# A minibinder against a putative restriction endonuclease domain

The surface that the binder covers has two neighboring parts. One is the exposed edge of a strand at the target's N-terminus, whose backbone is available for hydrogen bonding. The other is a largely hydrophobic patch formed by that strand's side chains and the C-terminal segment. Polar and charged residues line the rim. The target is a putative restriction endonuclease domain-containing protein from Streptomycetaceae.

Target sequence: MLVVEIVSKSNPETDYQNKVRDYAAMGIPLYLLVDPREGTGIVYSQPGYASREKFVFGDTVLVGPWSIDTSGLLTYA

Starting minibinder, 83 residues: MSKKQREMKEQVRHEVQAVRLLIAAGVGGIYFNNKAPPKYRRREQELIDEYARRIRKTKSKKEKDRLYDELERELEKAVDEYI

Co-folded model of the target and the binder:
Amino acid sequence: MLVVEIVSKSNPETDYQNKVRDYAAMGIPLYLLVDPREGTGIVYSQPGYASREKFVFGDTVLVGPWSIDTSGLLTYA
Amino acid sequence: MSKKQREMKEQVRHEVQAVRLLIAAGVGGIYFNNKAPPKYRRREQELIDEYARRIRKTKSKKEKDRLYDELERELEKAVDEYI
Repeated sequence: MLVVEIVSKSNPETDYQNKVRDYAAMGIPLYLLVDPREGTGIVYSQPGYASREKFVFGDTVLVGPWSIDTSGLLTYA
Repeated sequence: MSKKQREMKEQVRHEVQAVRLLIAAGVGGIYFNNKAPPKYRRREQELIDEYARRIRKTKSKKEKDRLYDELERELEKAVDEYI
């Protein structure tokens, strides 16, 4: 199970810190946070989200068993 | 159209592009979360699941592109209805 979230233009960063904690407590195994403002993202994995792998759009990233080519992700205009 | 609706429709475009990349990588269980009302989020997930199943069965790139465009349009309709 992979939960994906796209950071909105107006969304405060502190909301995502709370979500990270809550999703880890719920036992969601994989969380992909995509930030089109900066063209970046983070992959949270492993119990307690012990793994937190930052990436930039264009990287190929590992999300669990999947290798994701992020070059097609859009940035905000 | 309201500011919330405009912002969510822009979000939909980014979500559909992420769906494209995830399906291309072979991801099977994709769940989106956002701040939208629960009725919208439920409808959004139904549409993503339905179109993912159809897209995975399709071999033609042109037909896949059409299905992603249709998904985007259906999500915009859901924004109009629930946002």

The binder's first helix lies across the patch, setting His14 against target Pro36, Leu74 and Tyr76, Leu21 against target Leu73, and Leu22 and Ala25 against target Ile68. A loop containing Gly26 and Val27 passes target Trp66. It leads into a strand in which binder Gly29, Tyr31 and Asn33 pair with the backbone of target Leu2 and Val4.

All structures and binding outcomes here are predictions, with no measured affinities behind them. Each candidate carries one change to the binder and is compared with the baseline, the best design so far.

## The middle of the helix

With p.His14Phe, computed binding stays about the same. Histidine already lies against target Pro36, Leu74 and Tyr76. The phenyl ring keeps these neighbors and adds Ile6 and Thr75, while binder Asn33 gains a hydrogen bond to target Glu5. Either flat ring appears to suit the site, and the baseline keeps His14.

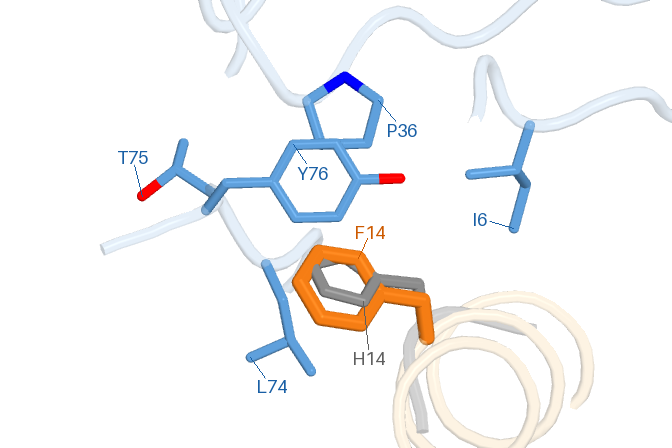
The p.His14Phe change, with the old side chain in gray, the new one in orange, and target Ile6, Pro36, Leu74, Thr75 and Tyr76 in blue. Each close-up shows one of several predicted models, with close polar atoms joined by dashes; the description keeps to bonds found in a majority of the models.

The p.Ala18Leu candidate is about as likely to bind as the baseline, by the model. Alanine only grazes target Ile6 and Leu73, whereas leucine settles against both and reaches Val4 and Val34. Hydrogen bonds shift elsewhere: binder Glu10 and His14 gain bonds to the target backbone, while Gln11 and Gly29 lose theirs. Gains and losses may cancel, and Ala18 stays.

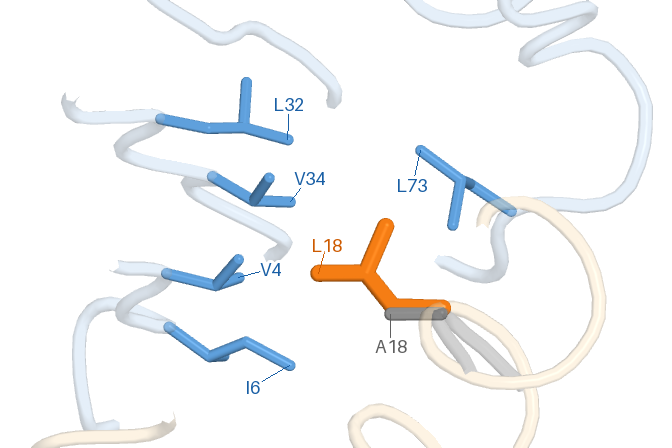
The p.Ala18Leu change among target Val4, Ile6, Leu32, Val34 and Leu73.

## The paired strands

The change p.Gly29Asn leaves the modelled interaction essentially level. Glycine forms a backbone hydrogen bond with target Leu2, but asparagine merely brushes Met1 and Leu2, and binder Leu22 also loses contact with Leu2. These interactions seem dispensable here, although giving them up brings no benefit, so Gly29 remains.

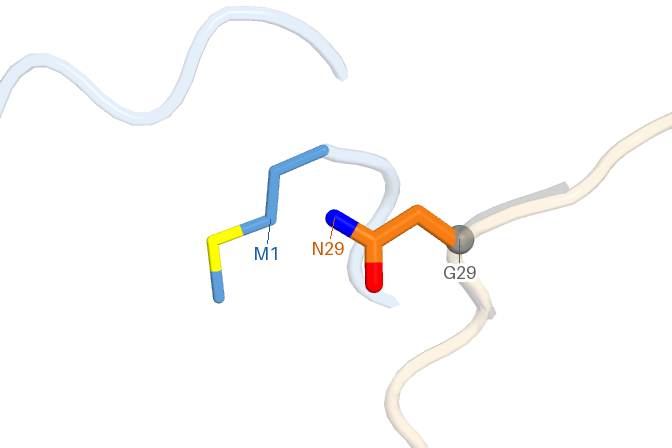
The p.Gly29Asn change beside target Met1.

Computed binding goes up with p.Asn33Gln. Both residues hydrogen bond to the backbone of target Val4 and to target Tyr23, but glutamine also rests against target Glu5. Its extra methylene probably lets it cover more of the neighboring strand while the amide still reaches the tyrosine. This candidate becomes the baseline.

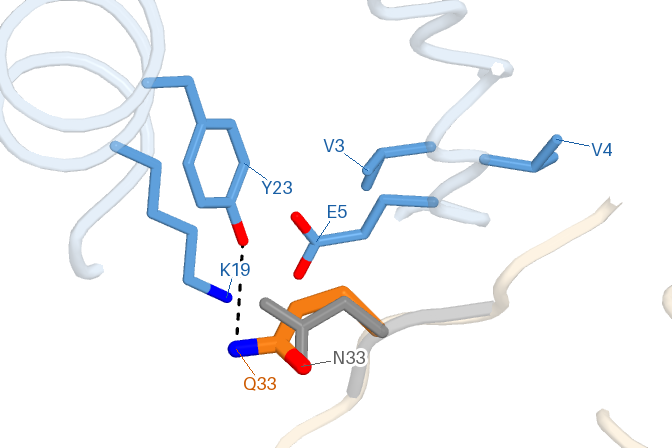
The p.Asn33Gln change with target Val3, Val4, Glu5, Lys19 and Tyr23.

On this baseline, p.Gly29Asp makes little difference to computed binding. As with asparagine, the backbone hydrogen bond to target Leu2 disappears, along with the contact between binder Leu22 and that leucine. Aspartate itself scarcely meets the target, which may explain why its charge is tolerated. The change is not kept.

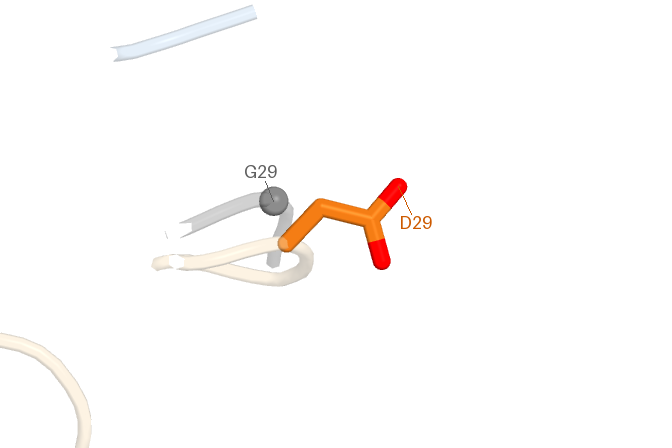
The p.Gly29Asp change, with no target residue near enough to draw.

## The flanks of the helix

The modelled interaction gets weaker with p.Glu15Asp. Both side chains make only glancing contact with target Ile6, so the contacts do not explain the result. Aspartate generally favors a helix less than glutamate does, which is one possible cause. Glu15 is retained.

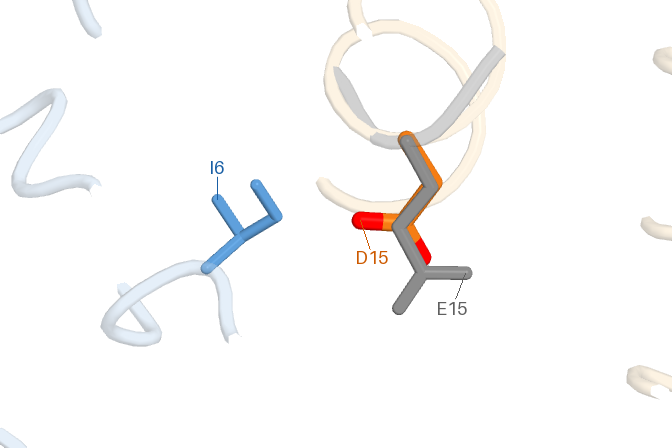
The p.Glu15Asp change near target Ile6.

With p.Arg13Pro, the candidate is far less likely to bind, by the model. Arginine only skims target Leu74, yet with proline the binder can no longer be placed reliably on the target. Proline lacks the amide hydrogen that a helical backbone needs, so it probably disrupts the helix that presents much of the interface. The baseline stands.

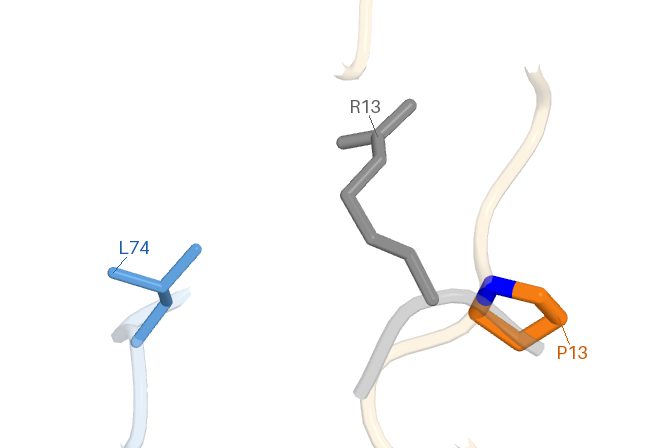
The p.Arg13Pro change near target Leu74.

## The strand and its adjoining loops

Computed binding holds roughly steady with p.Tyr31Val. Like tyrosine, valine contacts target Met1 and forms backbone hydrogen bonds with target Leu2 and Val4. The position appears to work mainly through its backbone, and β-branched valine is well suited to a strand. With no clear gain, Tyr31 stays.

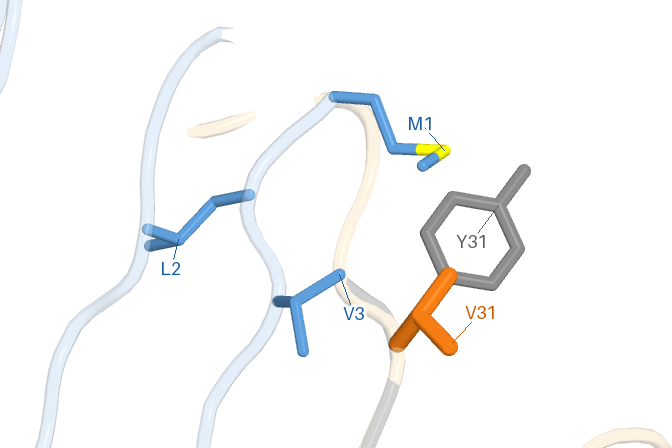
The p.Tyr31Val change alongside target Met1, Leu2 and Val3.

For p.Ile30Gly, the modelled interaction is about as strong as before. Isoleucine has marginal contact with target Leu2 and Val4, and glycine with Leu2 alone. Elsewhere, binder Gln17 leaves target Gly72, and binder Leu22 leaves target Leu2 and Ile68. The isoleucine side chain seems to add little directly to the interface, but the baseline keeps it.

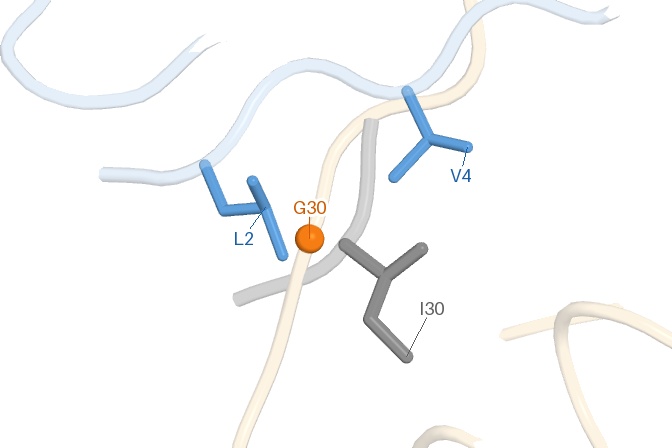
The p.Ile30Gly change opposite target Leu2 and Val4.

Computed binding goes down with p.Val27Tyr. Valine sits against target Leu2 and Trp66. Tyrosine additionally reaches target Val63 and Ile68 and hydrogen bonds to the Val63 backbone. However, the backbone hydrogen bonds from binder Gly26 to target Trp66 and from binder Gly29 to target Leu2 are lost. The larger ring may push the loop out of position, and the change is dropped.

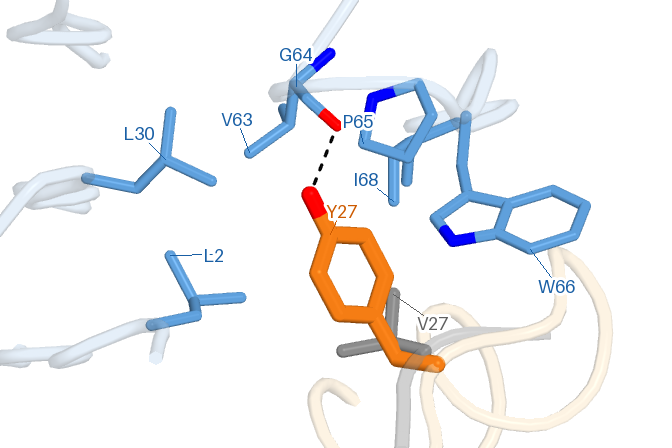
The p.Val27Tyr change with nearby target residues, including Leu2, Val63, Trp66 and Ile68.

With p.Lys35Asp, the modelled interaction gets stronger. Lysine forms a salt bridge with target Asp15. Aspartate instead forms one with target Lys19 and hydrogen bonds to target Asn11, while binder Gln11 gains contact with target Ser8. The new carboxylate also lies close to the negative charges of target Glu5 and Asp15, but its new partners apparently outweigh that repulsion. Asp35 joins Gln33 in the baseline.

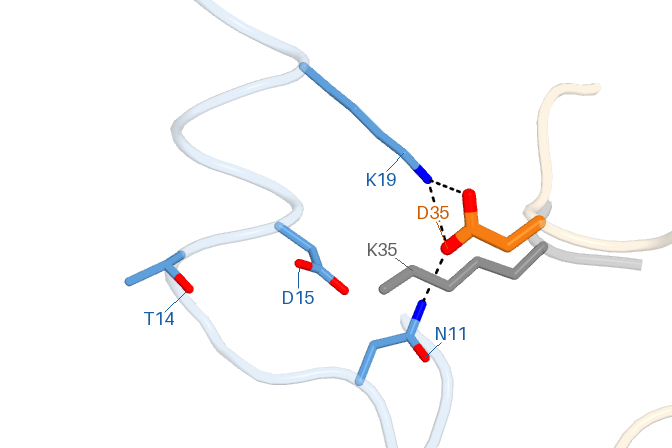
The p.Lys35Asp change with target Asn11, Thr14, Asp15 and Lys19.

## The N-terminal part of the helix

The change p.Glu10Tyr makes the design less likely to bind, by the model. Tyrosine still contacts target Lys9 and Tyr76 and adds a hydrogen bond to the backbone of target Ala77, but it cannot reproduce glutamate's salt bridge with Lys9. Binder Gln11 also loses target Ser8, and binder His14 loses its contact with target Thr75 and its hydrogen bond to the Leu74 backbone. The missing charge pair and the disturbed neighbors may both contribute, and Glu10 remains.

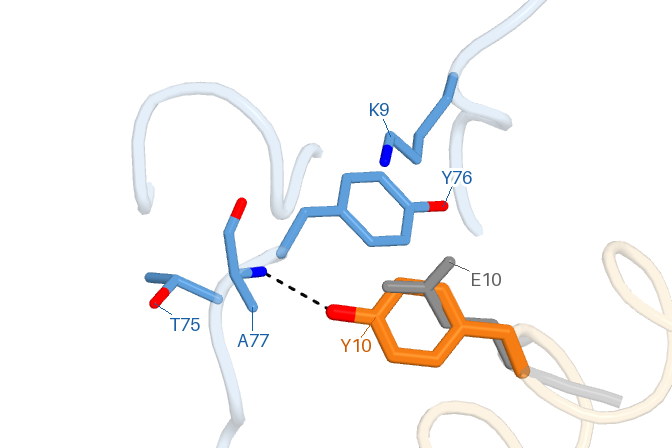
The p.Glu10Tyr change with target Lys9, Thr75, Tyr76 and Ala77.

After p.Lys4Arg, computed binding is practically unchanged. Neither positively charged side chain has a lasting contact with the target. Binder Gln11 loses its hydrogen bond to the backbone of target Ile6, at no evident cost. The baseline keeps Lys4.

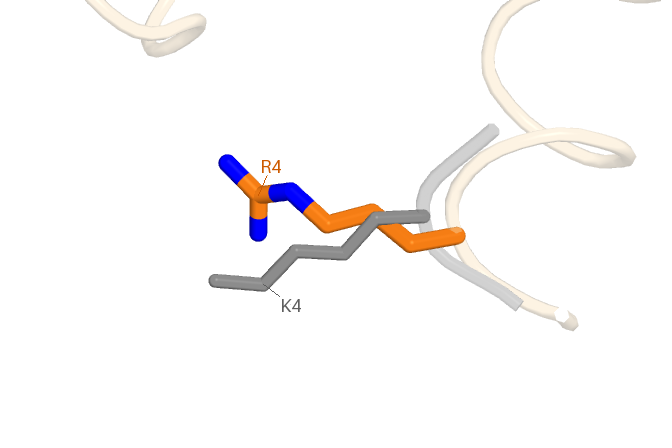
The p.Lys4Arg change, with no target residue within drawing range.

## The connecting loop and the strand

The modelled interaction gets much weaker with p.Val27Trp. In this baseline valine contacts target Trp66, whereas tryptophan also spreads over target Leu2, Leu30, Val63 and Pro65 and hydrogen bonds to the Val63 backbone. Binder Leu22 regains target Leu2, but the hydrogen bond from binder Gly26 to target Trp66 is lost again. Both aromatic replacements break that bond, suggesting that the fit of the loop matters more than added contact. Val27 stays.

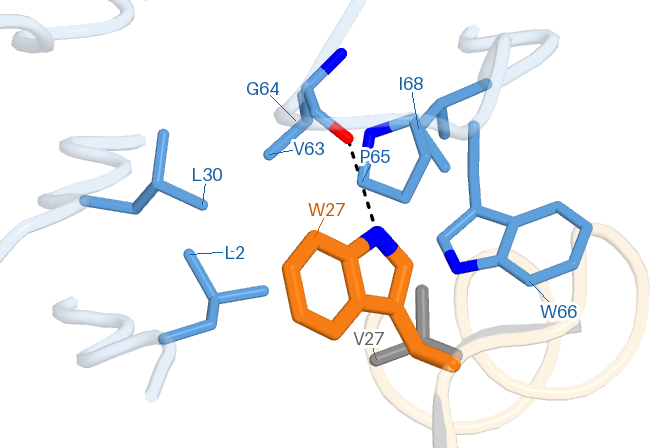
The p.Val27Trp change with nearby target residues, including Leu2, Leu30, Val63, Pro65 and Trp66.

At the neighboring position, p.Gly26Ala sends computed binding down. Alanine preserves the backbone hydrogen bond to target Trp66, and the differences appear farther away. Binder Asp35 gains a hydrogen bond to target Thr14, but binder Gln11 loses its links to target Ile6 and Ser8, and binder Gln33 its hydrogen bond to target Tyr23. Glycine may allow a turn that alanine strains, shifting how the binder sits. Gly26 is retained.

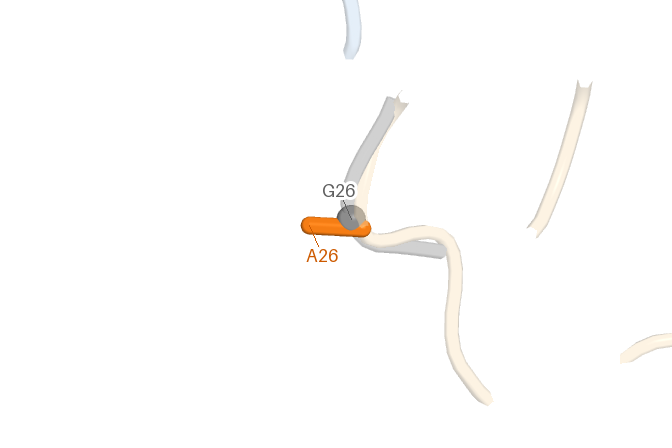
The p.Gly26Ala change, with no target residue close enough to show.

By the model, the p.Phe32Tyr candidate is less likely to bind. Both rings lie against target Val4 and Ile6, and the only contact lost is between binder Gln11 and target Ser8. The contacts offer little explanation, though placing a hydroxyl near hydrophobic side chains could carry a desolvation cost. Phe32 stays.

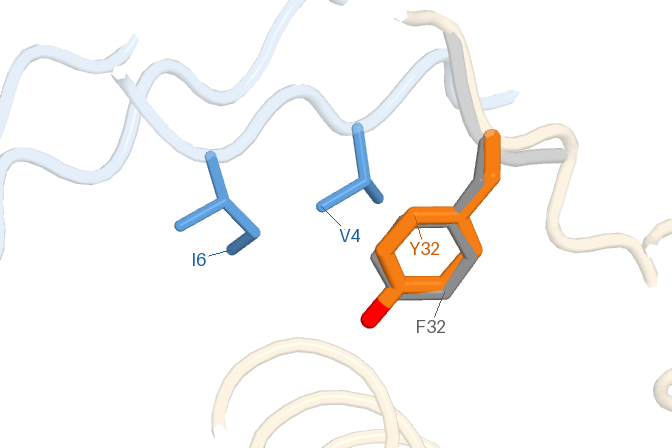
The p.Phe32Tyr change against target Val4 and Ile6.

## The target-facing side of the helix

With p.Gln11Ile, computed binding goes up. Isoleucine keeps the contact with target Ser8 but gives up glutamine's hydrogen bond to the backbone of target Ile6. Binder Glu15, Leu21 and Gln33 gain contacts with target Ile6, Ile68 and Lys19, respectively. Meanwhile Leu21 leaves target Thr70 and Gly72, and binder Phe32 leaves target Ile6. A compact nonpolar side chain may let the helix settle more favorably, although no single contact accounts for the gain. Ile11 enters the baseline alongside Gln33 and Asp35.

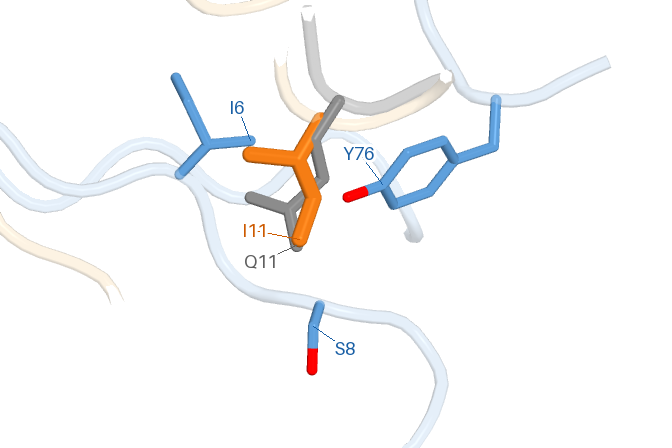
The p.Gln11Ile change with target Ile6, Ser8 and Tyr76.

Repeated on this baseline, p.Glu15Asp again makes the modelled interaction weaker. Glutamate now rests against target Ile6, which the shorter aspartate hardly reaches. Binder Gln33 loses target Lys19, while binder Gln17 gains target Leu74. Reach may matter here, but aspartate's lower helix propensity would fit the result on both baselines. Glu15 remains.

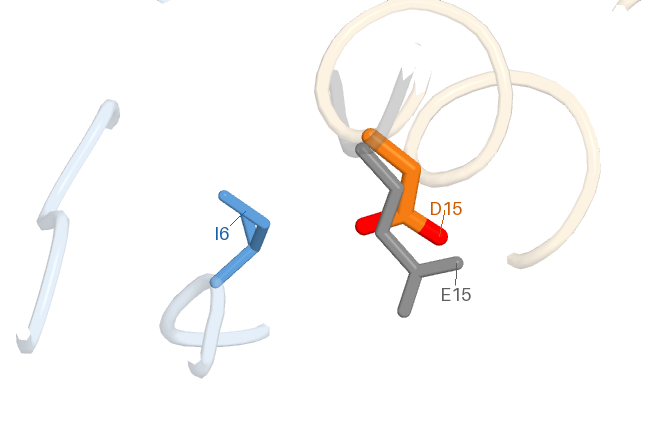
The p.Glu15Asp change beside target Ile6.

The change p.Leu21Ile leaves computed binding about where it is. Both isomers contact target Ile68 and Leu73. Isoleucine adds target Thr70, while binder Tyr31 loses its contact with target Val3. This part of the patch seems to accept either aliphatic shape, and Leu21 is kept.

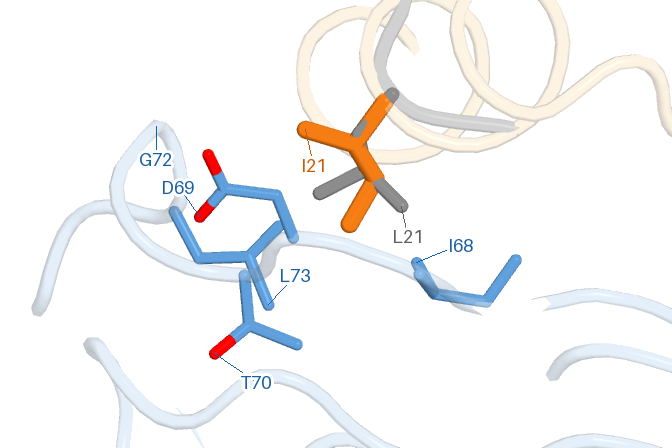
The p.Leu21Ile change with target Ile68, Asp69, Thr70, Gly72 and Leu73.

## The whole interface

The best design combines p.Gln11Ile, p.Asn33Gln and p.Lys35Asp. Its modelled interaction is much stronger than that of the starting design, and its interface is predicted with confidence.

Final sequence: MSKKQREMKEIVRHEVQAVRLLIAAGVGGIYFQNDAPPKYRRREQELIDEYARRIRKTKSKKEKDRLYDELERELEKAVDEYI

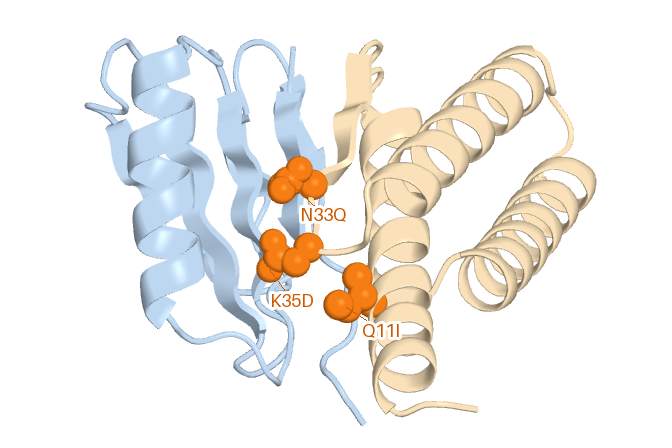
The whole final complex, with the target in pale blue, the binder in pale orange, and the side chains that differ from the start as orange spheres.

The predictions favor a binder that pairs a strand with the backbone of target Leu2 and Val4 and lays an unbroken helix across the adjoining patch. Binder positions 31 and 33 carry the pairing. Position 31 accepts tyrosine or valine, whereas position 33 favors glutamine over asparagine, reaching target Glu5, Lys19 and Tyr23. Between them, phenylalanine is preferred to tyrosine against target Val4. Beyond the strand, position 35 favors aspartate over lysine, with target Asn11 and Lys19 as partners.

Along the helix, the favored pattern is glutamate at position 10 for target Lys9, nonpolar isoleucine at 11 beside target Ser8, and glutamate at 15 beside target Ile6. Histidine or phenylalanine at 14 covers target Pro36, Leu74 and Tyr76. Leucine or isoleucine at 21, together with binder Leu22 and Ala25, covers the area around target Ile68. The loop passing target Trp66 fares best with the compact pair Gly26 and Val27.

The predictions argue most strongly against proline at helix position 13 and tryptophan at loop position 27. They also disfavor tyrosine at 10, 27 or 32, aspartate at 15 and alanine at 26, while the changes tried at 4, 18, 29 and 30 make little difference. Touching more of this target does not by itself raise computed binding, and a larger side chain appears to be a poor trade when it displaces the loop or removes the charge pair with target Lys9.